# Substitutions at the binding interface of a minibinder against an exonuclease domain-containing protein

The site examined here poses a mixed chemical problem. One part is strongly basic, and a binder must answer its positive charge without leaving the surface between the charges uncovered. Another part combines aromatic, aliphatic and small residues with exposed polar groups, so it calls for both nonpolar contact and hydrogen bonding. The target is an exonuclease domain-containing protein from Rhodospirillales, and the sequence shown may be one domain of a longer protein. The binder is a minibinder of 87 residues.

Target sequence: MGNTRIAGKAPEAKRYVVFDLEATCWPRGREEAPSEIIEIGAVCFGMPGSQPVGGDEFQTFVRPFMAPRLSEFCTELTTIRQADVDGAPAFPKAIADFHRWAAGGGGYILAAWGNYDGAQIARDCGKHGIDNPFELVPYVNVKVAFAKHLKLRRSMGLDNALKKVGLRQEGTAHRAIDDARSVVRILQTGVAQAL

Starting design: MKEEVWLFYDPEEGNVQIQASGEVENVEEYAKELLKIKKESKDIEEMERRVRKLLDKIEKEHPDKEVYYDIDEDGDGNPAVTIQKKD

Predicted complex (target, then binder):
Amino acid sequence: MGNTRIAGKAPEAKRYVVFDLEATCWPRGREEAPSEIIEIGAVCFGMPGSQPVGGDEFQTFVRPFMAPRLSEFCTELTTIRQADVDGAPAFPKAIADFHRWAAGGGGYILAAWGNYDGAQIARDCGKHGIDNPFELVPYVNVKVAFAKHLKLRRSMGLDNALKKVGLRQEGTAHRAIDDARSVVRILQTGVAQAL
Amino acid sequence: MKEEVWLFYDPEEGNVQIQASGEVENVEEYAKELLKIKKESKDIEEMERRVRKLLDKIEKEHPDKEVYYDIDEDGDGNPAVTIQKKD
Repeated sequence: MGNTRIAGKAPEAKRYVVFDLEATCWPRGREEAPSEIIEIGAVCFGMPGSQPVGGDEFQTFVRPFMAPRLSEFCTELTTIRQADVDGAPAFPKAIADFHRWAAGGGGYILAAWGNYDGAQIARDCGKHGIDNPFELVPYVNVKVAFAKHLKLRRSMGLDNALKKVGLRQEGTAHRAIDDARSVVRILQTGVAQAL
Repeated sequence: MKEEVWLFYDPEEGNVQIQASGEVENVEEYAKELLKIKKESKDIEEMERRVRKLLDKIEKEHPDKEVYYDIDEDGDGNPAVTIQKKD
């Protein structure tokens, strides 16, 4: 598909913006358009010298433009309804709002379960002809940090990681804000030391 | 702070992925090897064994990197590899 640049190395004293995305989707082999972001969810998470905090949160739906009608598959998977996205800002405003919120707390590192979501931001910025506001923000892959913490070579999906550490999904799986909260809960089990 | 570059490699058919940070020599060859493993493996056990051997090769050729994998068992069984700089 192509190369995507994501900043990688984390600085020493650290505030993390843990985020997750939902995007338009279809059953495999029935894709009607390229995937587009339809929800951004994020949770601030503080580190070294302070207690980890499930701090300020950010959430927005995003109105897709290439496939504005959500598939039944997407709605069933994410629970995001057509009305949620019809009234939502378009991607350029949504991503600017996310950036403003994240940067409002000062310097930070993006963190997500995998690299896919960072790549998705870059792709959607490209589709809208805008610069990626997170291009130079350091980015950490919590999925790999989790595997490293457990001394495993094989990484795993978020649901399996929750089970591995004895946690249950709280809220709704496949909603960006609830999945971002779940990543923070995993980090709070000691996995943050691998960041 | 020096930024790392993540390379998302998804061959034309979309069956395998390699993500690498920084420069990694032979990443296209590793992707070809991973695709061959996907096409030739008869089951997940064989695929995982062969992917682990590929990881061993990558780590040997790039001692400054650490390498992780996943296999999408809930989907089409597509393997994915992440190559990143050691801390």

On the target, the basic part includes Arg153 and Arg154 in a loop, Lys143 and Lys148 in a helix, and Arg28 in another loop. The mixed part includes Asn115, Tyr116, Gly118 and Ala119 in a helix, Leu110 and Tyr139 in strands, and Phe134 in a loop. The starting binder set many acidic residues against the basic part, and its first two strands lay near Asn115.

All structures and outcomes described below were computed, not measured: the effects were read from predicted complexes judged at their interfaces. Each candidate was compared with the current lead, which at first was the starting design.

## 1. Candidate 1: Y69D

The Y69D substitution was predicted to hurt binding, and the starting design remained the lead. Binder Tyr69, in the third strand, had packed against target Arg153 and Arg154 while its backbone hydrogen-bonded to Arg153 and Ser155. Asp69 kept hydrogen bonding to Ser155 but lost the packing, and the pose shifted. Nearby, binder Asp70 lost its salt bridge with Arg154. The likely reason is that a small acidic side chain, although opposite in charge to the arginines, could not replace the broad aromatic surface of tyrosine.

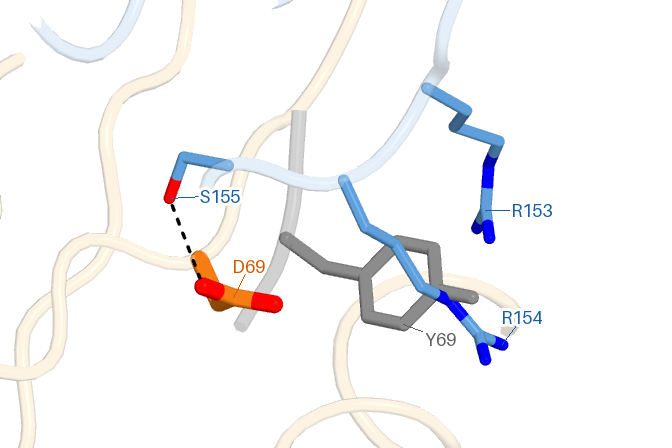
Close-up of Y69D with target residues Arg153, Arg154 and Ser155; the old side chain is gray, the new one orange and the target's residues blue. These views use one predicted model apiece and draw its polar contacts as dashes; the text goes by what most predictions agree on, which may be fewer bonds.

## 2. Candidate 2: D10E and L55A

Summed up in a word, the predicted effect of D10E with L55A was neutral, so the lead did not change. Binder residue 10, in the first strand, had no lasting contact with the target as either aspartate or glutamate. Leu55, in the second helix, had packed on target Arg153, and the smaller Ala55 only grazed it. The pose also shifted: binder Phe8 gained packing on Asn115, while Glu73 and Asp76 lost salt bridges with Arg154 and Arg28. These gains and losses may have offset one another, but the separate effect of each substitution is unknown.

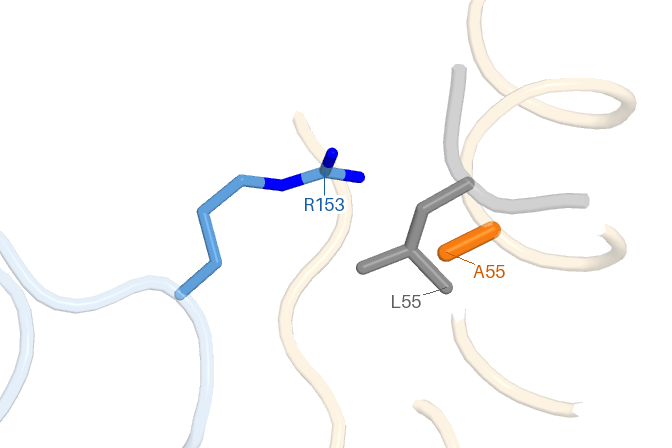
Close-up of L55A with target residue Arg153.

## 3. Candidate 3: F8T and E48Y

Relative to the current lead, F8T with E48Y was likely detrimental to binding, according to the prediction, and was not carried forward. Phe8, in the first strand, had made only slight contact with target Met1 and Gly2, and Thr8 made none that lasted. Glu48, in the second helix, had formed a salt bridge with target Arg154. Tyr48 still reached that arginine, through packing and a hydrogen bond, but it carried no negative charge. Loss of that charge pairing may have contributed, though the two substitutions were not separated.

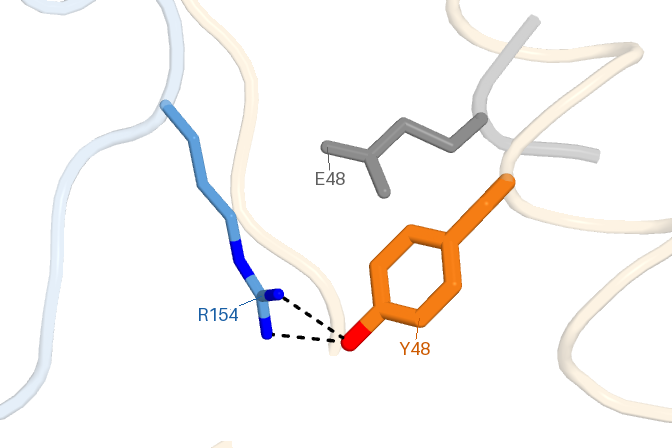
Close-up of E48Y with target residue Arg154.

## 4. Candidate 4: Y69R

Candidate Y69R behaved in the prediction as a severely compromised binder, and the starting design stayed in the lead. As before, the residue replaced was the third-strand tyrosine that covered target Arg153 and Arg154 and hydrogen-bonded through its backbone to the same loop. With Arg69, the prediction gave no reliable placement of the binder, so no new contacts can be described. A plausible cause is repulsion, since the substitution put a positive charge where the target already presented two.

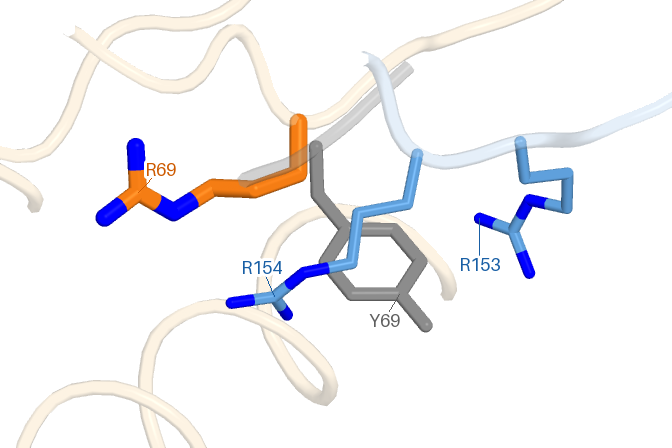
Close-up of Y69R with target residues Arg153 and Arg154.

## 5. Candidate 5: D10S and Y68D

The combined D10S and Y68D change was predicted to hurt binding, and the lead was retained. Residue 10 had made no lasting contact with the target. Tyr68, in the third strand, had covered target Val144, Ala147, Lys148 and Arg153, a surface that is partly nonpolar and partly basic. No trustworthy pose emerged for the variant. Aspartate could in principle attract the basic residues, but it is too small and polar to cover Val144 and Ala147 as tyrosine did. That may explain the loss, although D10S was present as well.

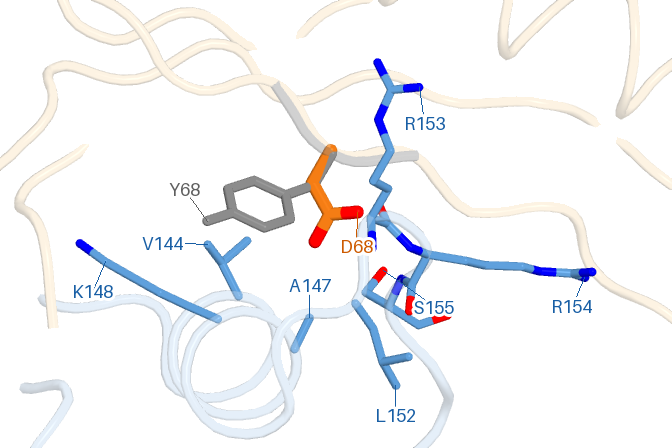
Close-up of Y68D, with the variant laid onto the earlier design's pose and target residues Val144, Ala147, Lys148, Leu152, Arg153, Arg154 and Ser155 drawn.

## 6. Candidate 6: Y69A

In a word, Y69A was predicted to be worse, and by a large margin; the lead was unchanged. This substitution removed nearly all of the side chain that had packed on target Arg153 and Arg154, without introducing a charge. The predicted complex again lacked a dependable arrangement, so the fate of the backbone hydrogen bonds to Arg153 and Ser155 is unclear. The result suggests that the bulk of the tyrosine side chain mattered in its own right.

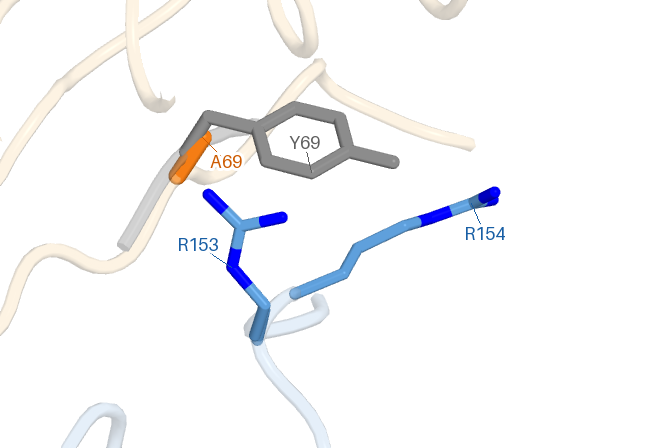
Close-up of Y69A with target residues Arg153 and Arg154.

## 7. Candidate 7: L7E and I71Y

L7E with I71Y was likely detrimental to binding the target, relative to the current lead, in the computed comparison, and it was set aside. Leu7, in the first strand, had packed on target Asn3, whereas Glu7 made only marginal contact with Tyr116. Residue 71, in the third strand, kept its backbone hydrogen bond to Arg154 after becoming tyrosine. The pose shifted, and binder Asp70 and Glu73 both lost salt bridges with Arg154. Those losses may account for the decline, but they cannot be assigned to either substitution.

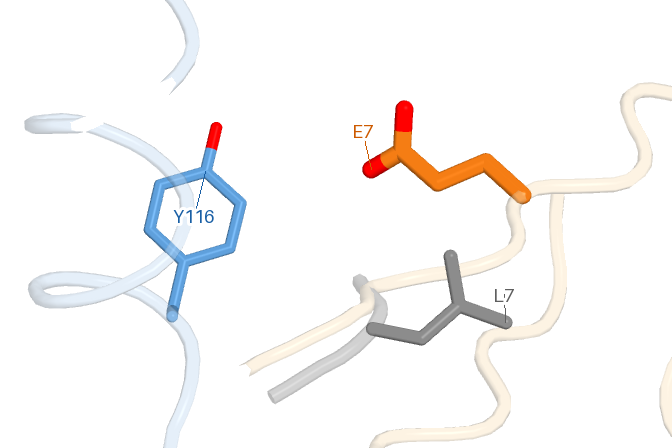
Close-up of L7E, with the old binder laid onto the new pose and target residue Tyr116 drawn.

## 8. Candidate 8: E3L

Candidate E3L behaved as a badly compromised binder in the prediction, leaving the starting design in the lead. Glu3, near the start of the first strand, had no lasting contact with the target in that design. With Leu3, no confident placement of the binder was obtained. The contacts therefore do not explain why the effect was so large.

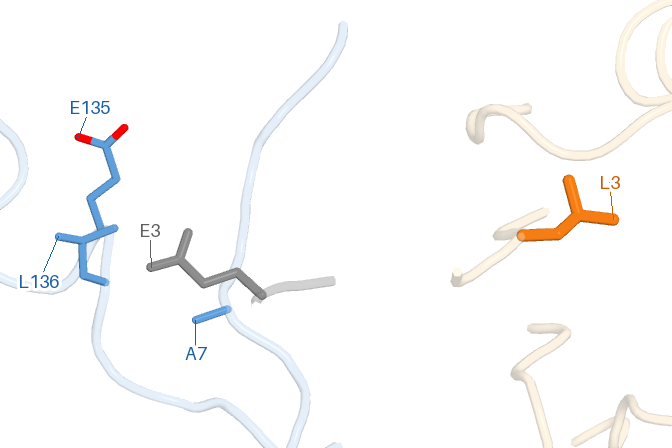
Close-up of E3L, with the variant laid onto the earlier design's pose and target residues Ala7, Glu135 and Leu136 drawn.

## 9. Candidate 9: L7N

The L7N change was predicted to help binding, and the variant became the new lead. Leu7 had packed on target Asn3 from the first strand; Asn7 made no lasting contact of its own. The pose shifted with the substitution. Asparagine is more polar than leucine and may be better tolerated where the side chain does not touch the target, but the contacts do not show the source of the gain.

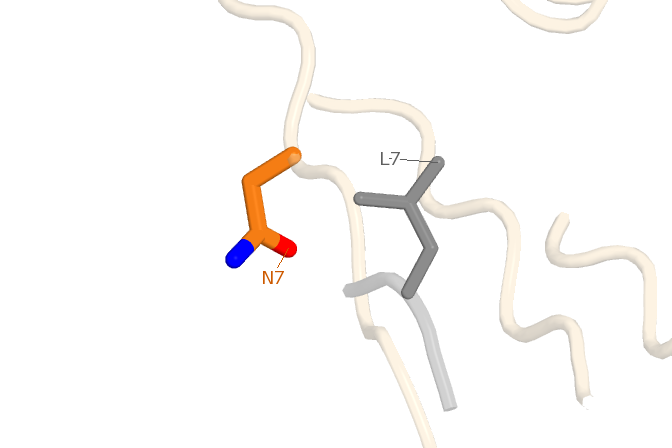
Close-up of L7N, with the old binder laid onto the new pose and no target residue close enough to be drawn.

## 10. Candidate 10: Q19I

If Q19I had to be summed up in a word, the prediction would make it worse, and the L7N design remained the lead. Gln19, in the second strand, had packed on target Asn115 while its side chain hydrogen-bonded to that residue's backbone. Ile19 preserved the packing but not the hydrogen bond, which a purely hydrocarbon side chain cannot form. Loss of this polar contact is the simplest explanation for the decline.

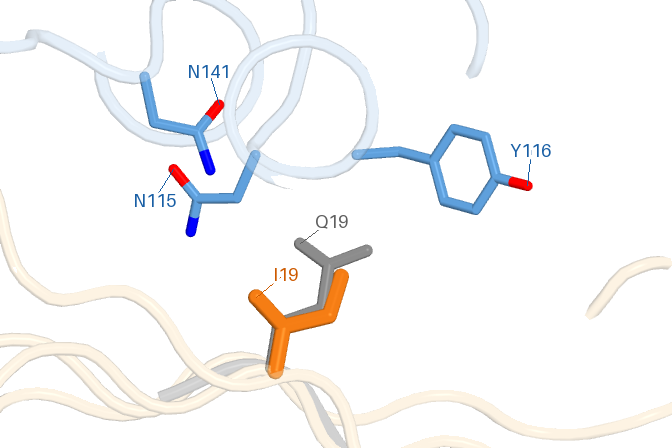
Close-up of Q19I with target residues Asn115, Tyr116 and Asn141.

## 11. Candidate 11: M1F and D43N

Relative to the current lead, M1F with D43N was likely beneficial for binding, as modelled, and the pair was carried forward. Met1, at the binder's first position, had only brushed target Glu135 and Tyr139. Phe1 packed on Leu110, Gly118, Phe134 and Tyr139, and its backbone hydrogen-bonded to Phe134 and Glu135. Residue 43, in a loop, had no lasting target contact before or after the change. The larger aromatic side chain suits this largely nonpolar surface and is a plausible source of the gain, though D43N was not tested separately.

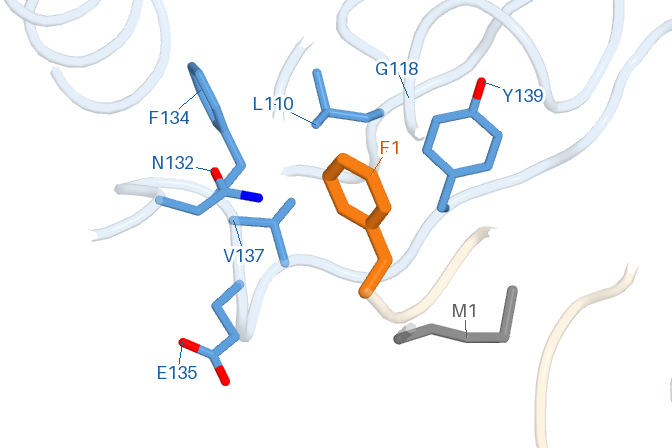
Close-up of M1F with target residues Leu110, Gly118, Asn132, Phe134, Glu135, Val137 and Tyr139.

## 12. Candidate 12: E3L

Candidate E3L, now made in the newer background, behaved as an improved binder in the prediction and became the current lead. In this background Glu3 already packed on target Asn115 and Tyr139. Leu3 kept both contacts and added Gly118 and Ala119. A nonpolar side chain probably suited these small and aromatic neighbours better than a charged one. The same substitution had fared very poorly in the starting design, so its predicted value depended on the surrounding sequence and pose.

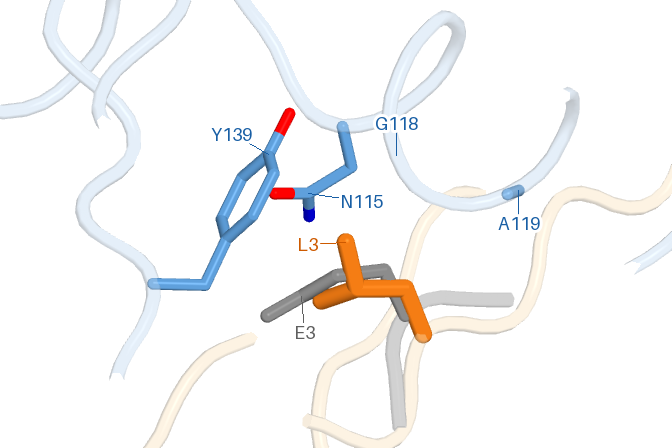
Close-up of E3L with target residues Asn115, Gly118, Ala119 and Tyr139.

## 13. Candidate 13: D76E

The D76E change was predicted to be neutral for binding, and the lead was kept. Asp76, in a loop, had formed a salt bridge with target Arg28. Glu76 formed the same salt bridge and also packed on the arginine. Both side chains are acidic, which probably explains why they were nearly interchangeable here.

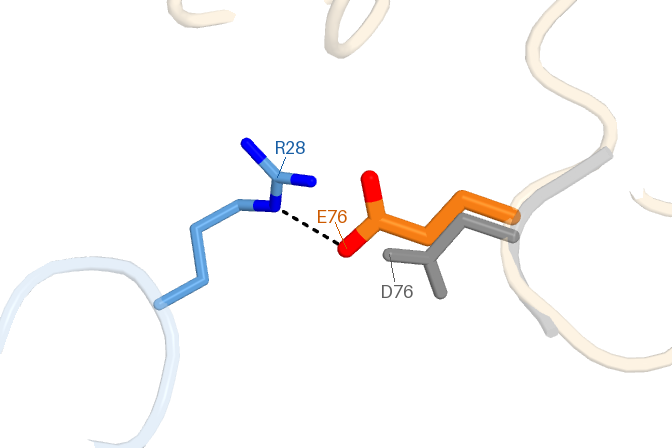
Close-up of D76E with target residue Arg28.

## 14. Candidate 14: Y69R

In a word, Y69R was again predicted to be worse, this time against the newer lead, which it did not displace. Here the pose could be read. Arg69 retained the backbone hydrogen bonds to target Arg153 and Ser155 and still packed on Arg154, but it no longer packed on Arg153 and brought its positive charge close to Arg154. Binder Asp70 also lost its salt bridge with Arg154. Like charges in close proximity, together with the lost aromatic surface, probably outweighed the contacts that survived.

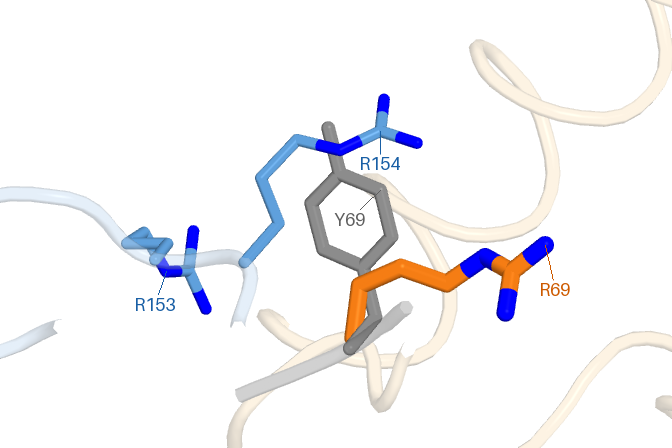
Close-up of Y69R with target residues Arg153 and Arg154.

## 15. Candidate 15: R52Y

R52Y was likely strongly detrimental to binding the target, relative to the current lead, in the prediction, and was not adopted. Arg52, in the second helix, had placed its positive charge near that of target Arg153, so a neutral residue might have been expected to help. Tyr52 touched Arg153 and Arg154 only lightly. Elsewhere, Tyr69 lost its packing on Arg153, Asp70 its salt bridge with Arg154, and Ile71 its backbone hydrogen bond to Arg154. These losses fit the decline, but why the substitution caused them is not clear.

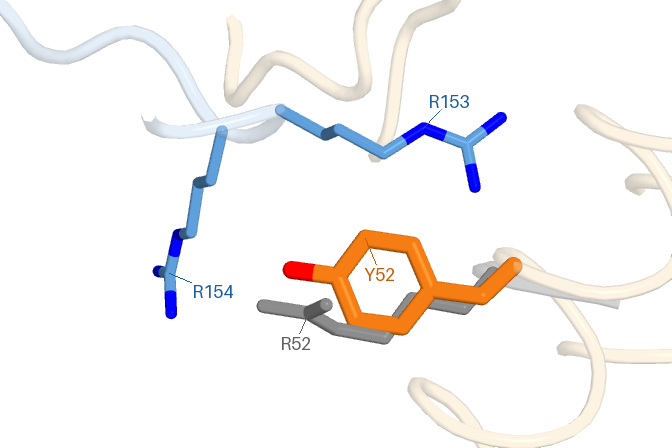
Close-up of R52Y with target residues Arg153 and Arg154.

## 16. Candidate 16: A20N

Candidate A20N behaved as a binder equivalent to the current lead, as far as the prediction could tell, and the lead stood. Ala20, in the second strand, had made only faint contact with target Asn115, and Asn20 made none that persisted. With so little contact at stake, a small effect is unsurprising.

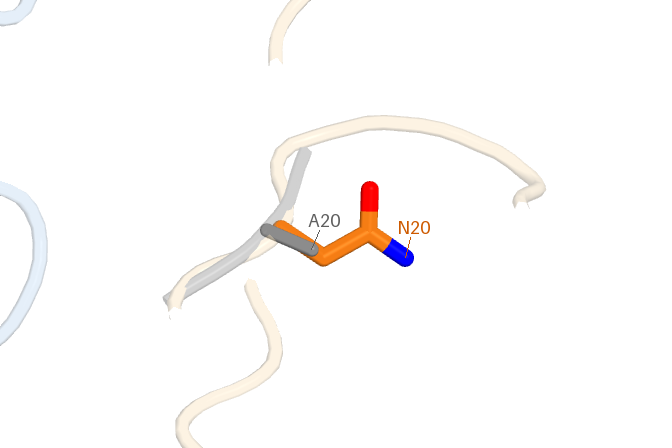
Close-up of A20N, with no target residue close enough to be drawn.

## 17. Candidate 17: E48A

The E48A change was predicted to hurt binding severely, and it was rejected. Glu48, in the second helix, had formed a salt bridge with target Arg154. Alanine can neither carry that charge nor reach as far, and the prediction no longer settled on a credible pose. Loss of the salt bridge is the likely reason, and the result agrees with the poorer outcome of the earlier pair that contained E48Y.

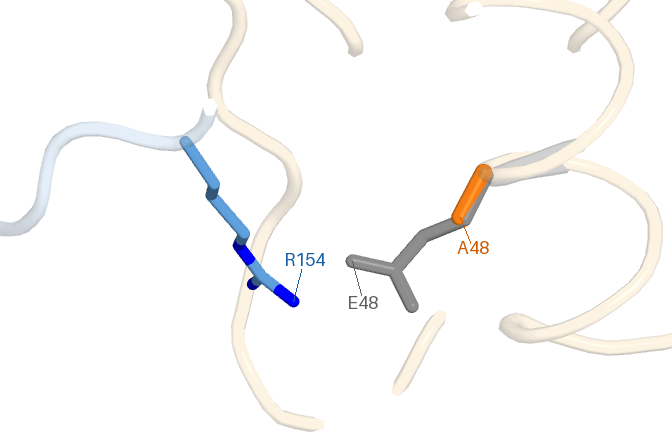
Close-up of E48A, with the variant laid onto the earlier design's pose and target residue Arg154 drawn.

## 18. Candidate 18: Q19T

Q19T can be summed up as neutral in the prediction, and the lead was unchanged. Thr19 packed on target Asn115 and hydrogen-bonded to it, as Gln19 had done through the residue's backbone. Threonine is smaller than glutamine but still polar. Since isoleucine kept the packing and fared worse, the hydrogen bond appears to be the feature worth preserving at this position.

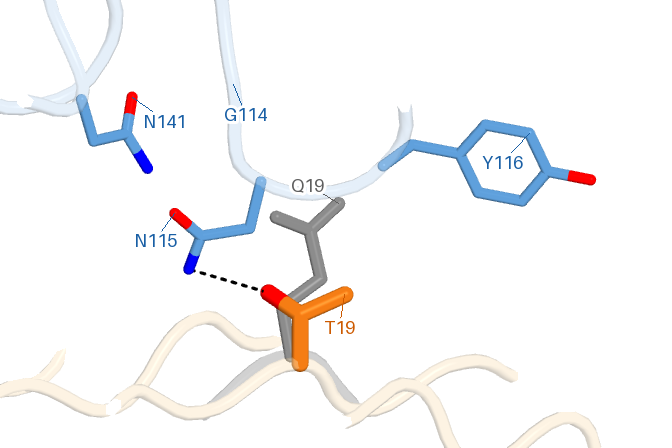
Close-up of Q19T with target residues Gly114, Asn115, Tyr116 and Asn141.

## Final design

The best design overall was the lead established by candidate 12. It carried L7N, M1F, D43N and E3L, and was predicted to be far better than the starting design, with a confidently modelled interface.

Final design: FKLEVWNFYDPEEGNVQIQASGEVENVEEYAKELLKIKKESKNIEEMERRVRKLLDKIEKEHPDKEVYYDIDEDGDGNPAVTIQKKD

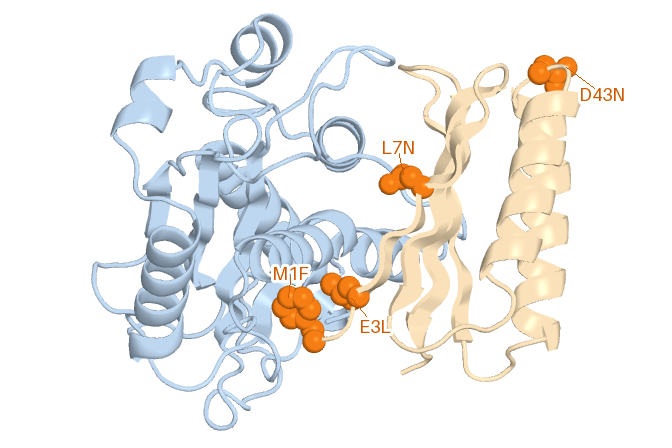
The whole final complex, with the target in pale blue, the binder in pale orange and the side chains that differ from the start shown as orange spheres.

## What this target wants from a binder

The predictions favored a binder that treats the two parts of the site differently. Against the basic part, Tyr69 was the most thoroughly tested position: aspartate, alanine and arginine all fared worse, which supports a large, uncharged aromatic side chain over Arg153 and Arg154. Tyr68 probably plays a related role over Val144, Ala147 and Lys148, although its only replacement was tested alongside another change. Acidic side chains suit the positions that face the basic residues. Glutamate was favored at position 48, opposite Arg154, and either acid served at position 76, opposite Arg28.

Against the mixed part, the predictions favored leucine at position 3, at least once the other changes were in place, and probably phenylalanine at position 1, where the gain was shared with D43N. Position 19 called for a polar side chain that can hydrogen-bond to Asn115, with glutamine and threonine performing about equally.

The main things to avoid are added positive charge beside Arg153 and Arg154, loss of the tyrosine surface there, and a purely nonpolar residue at position 19. Arg52 is best left in place despite its like-charged neighbour, for reasons the contacts do not settle. Asparagine was favored over leucine at position 7, also without a clear explanation. Finally, the contrasting results for E3L show that a substitution rejected in one background can merit another test after the pose has changed.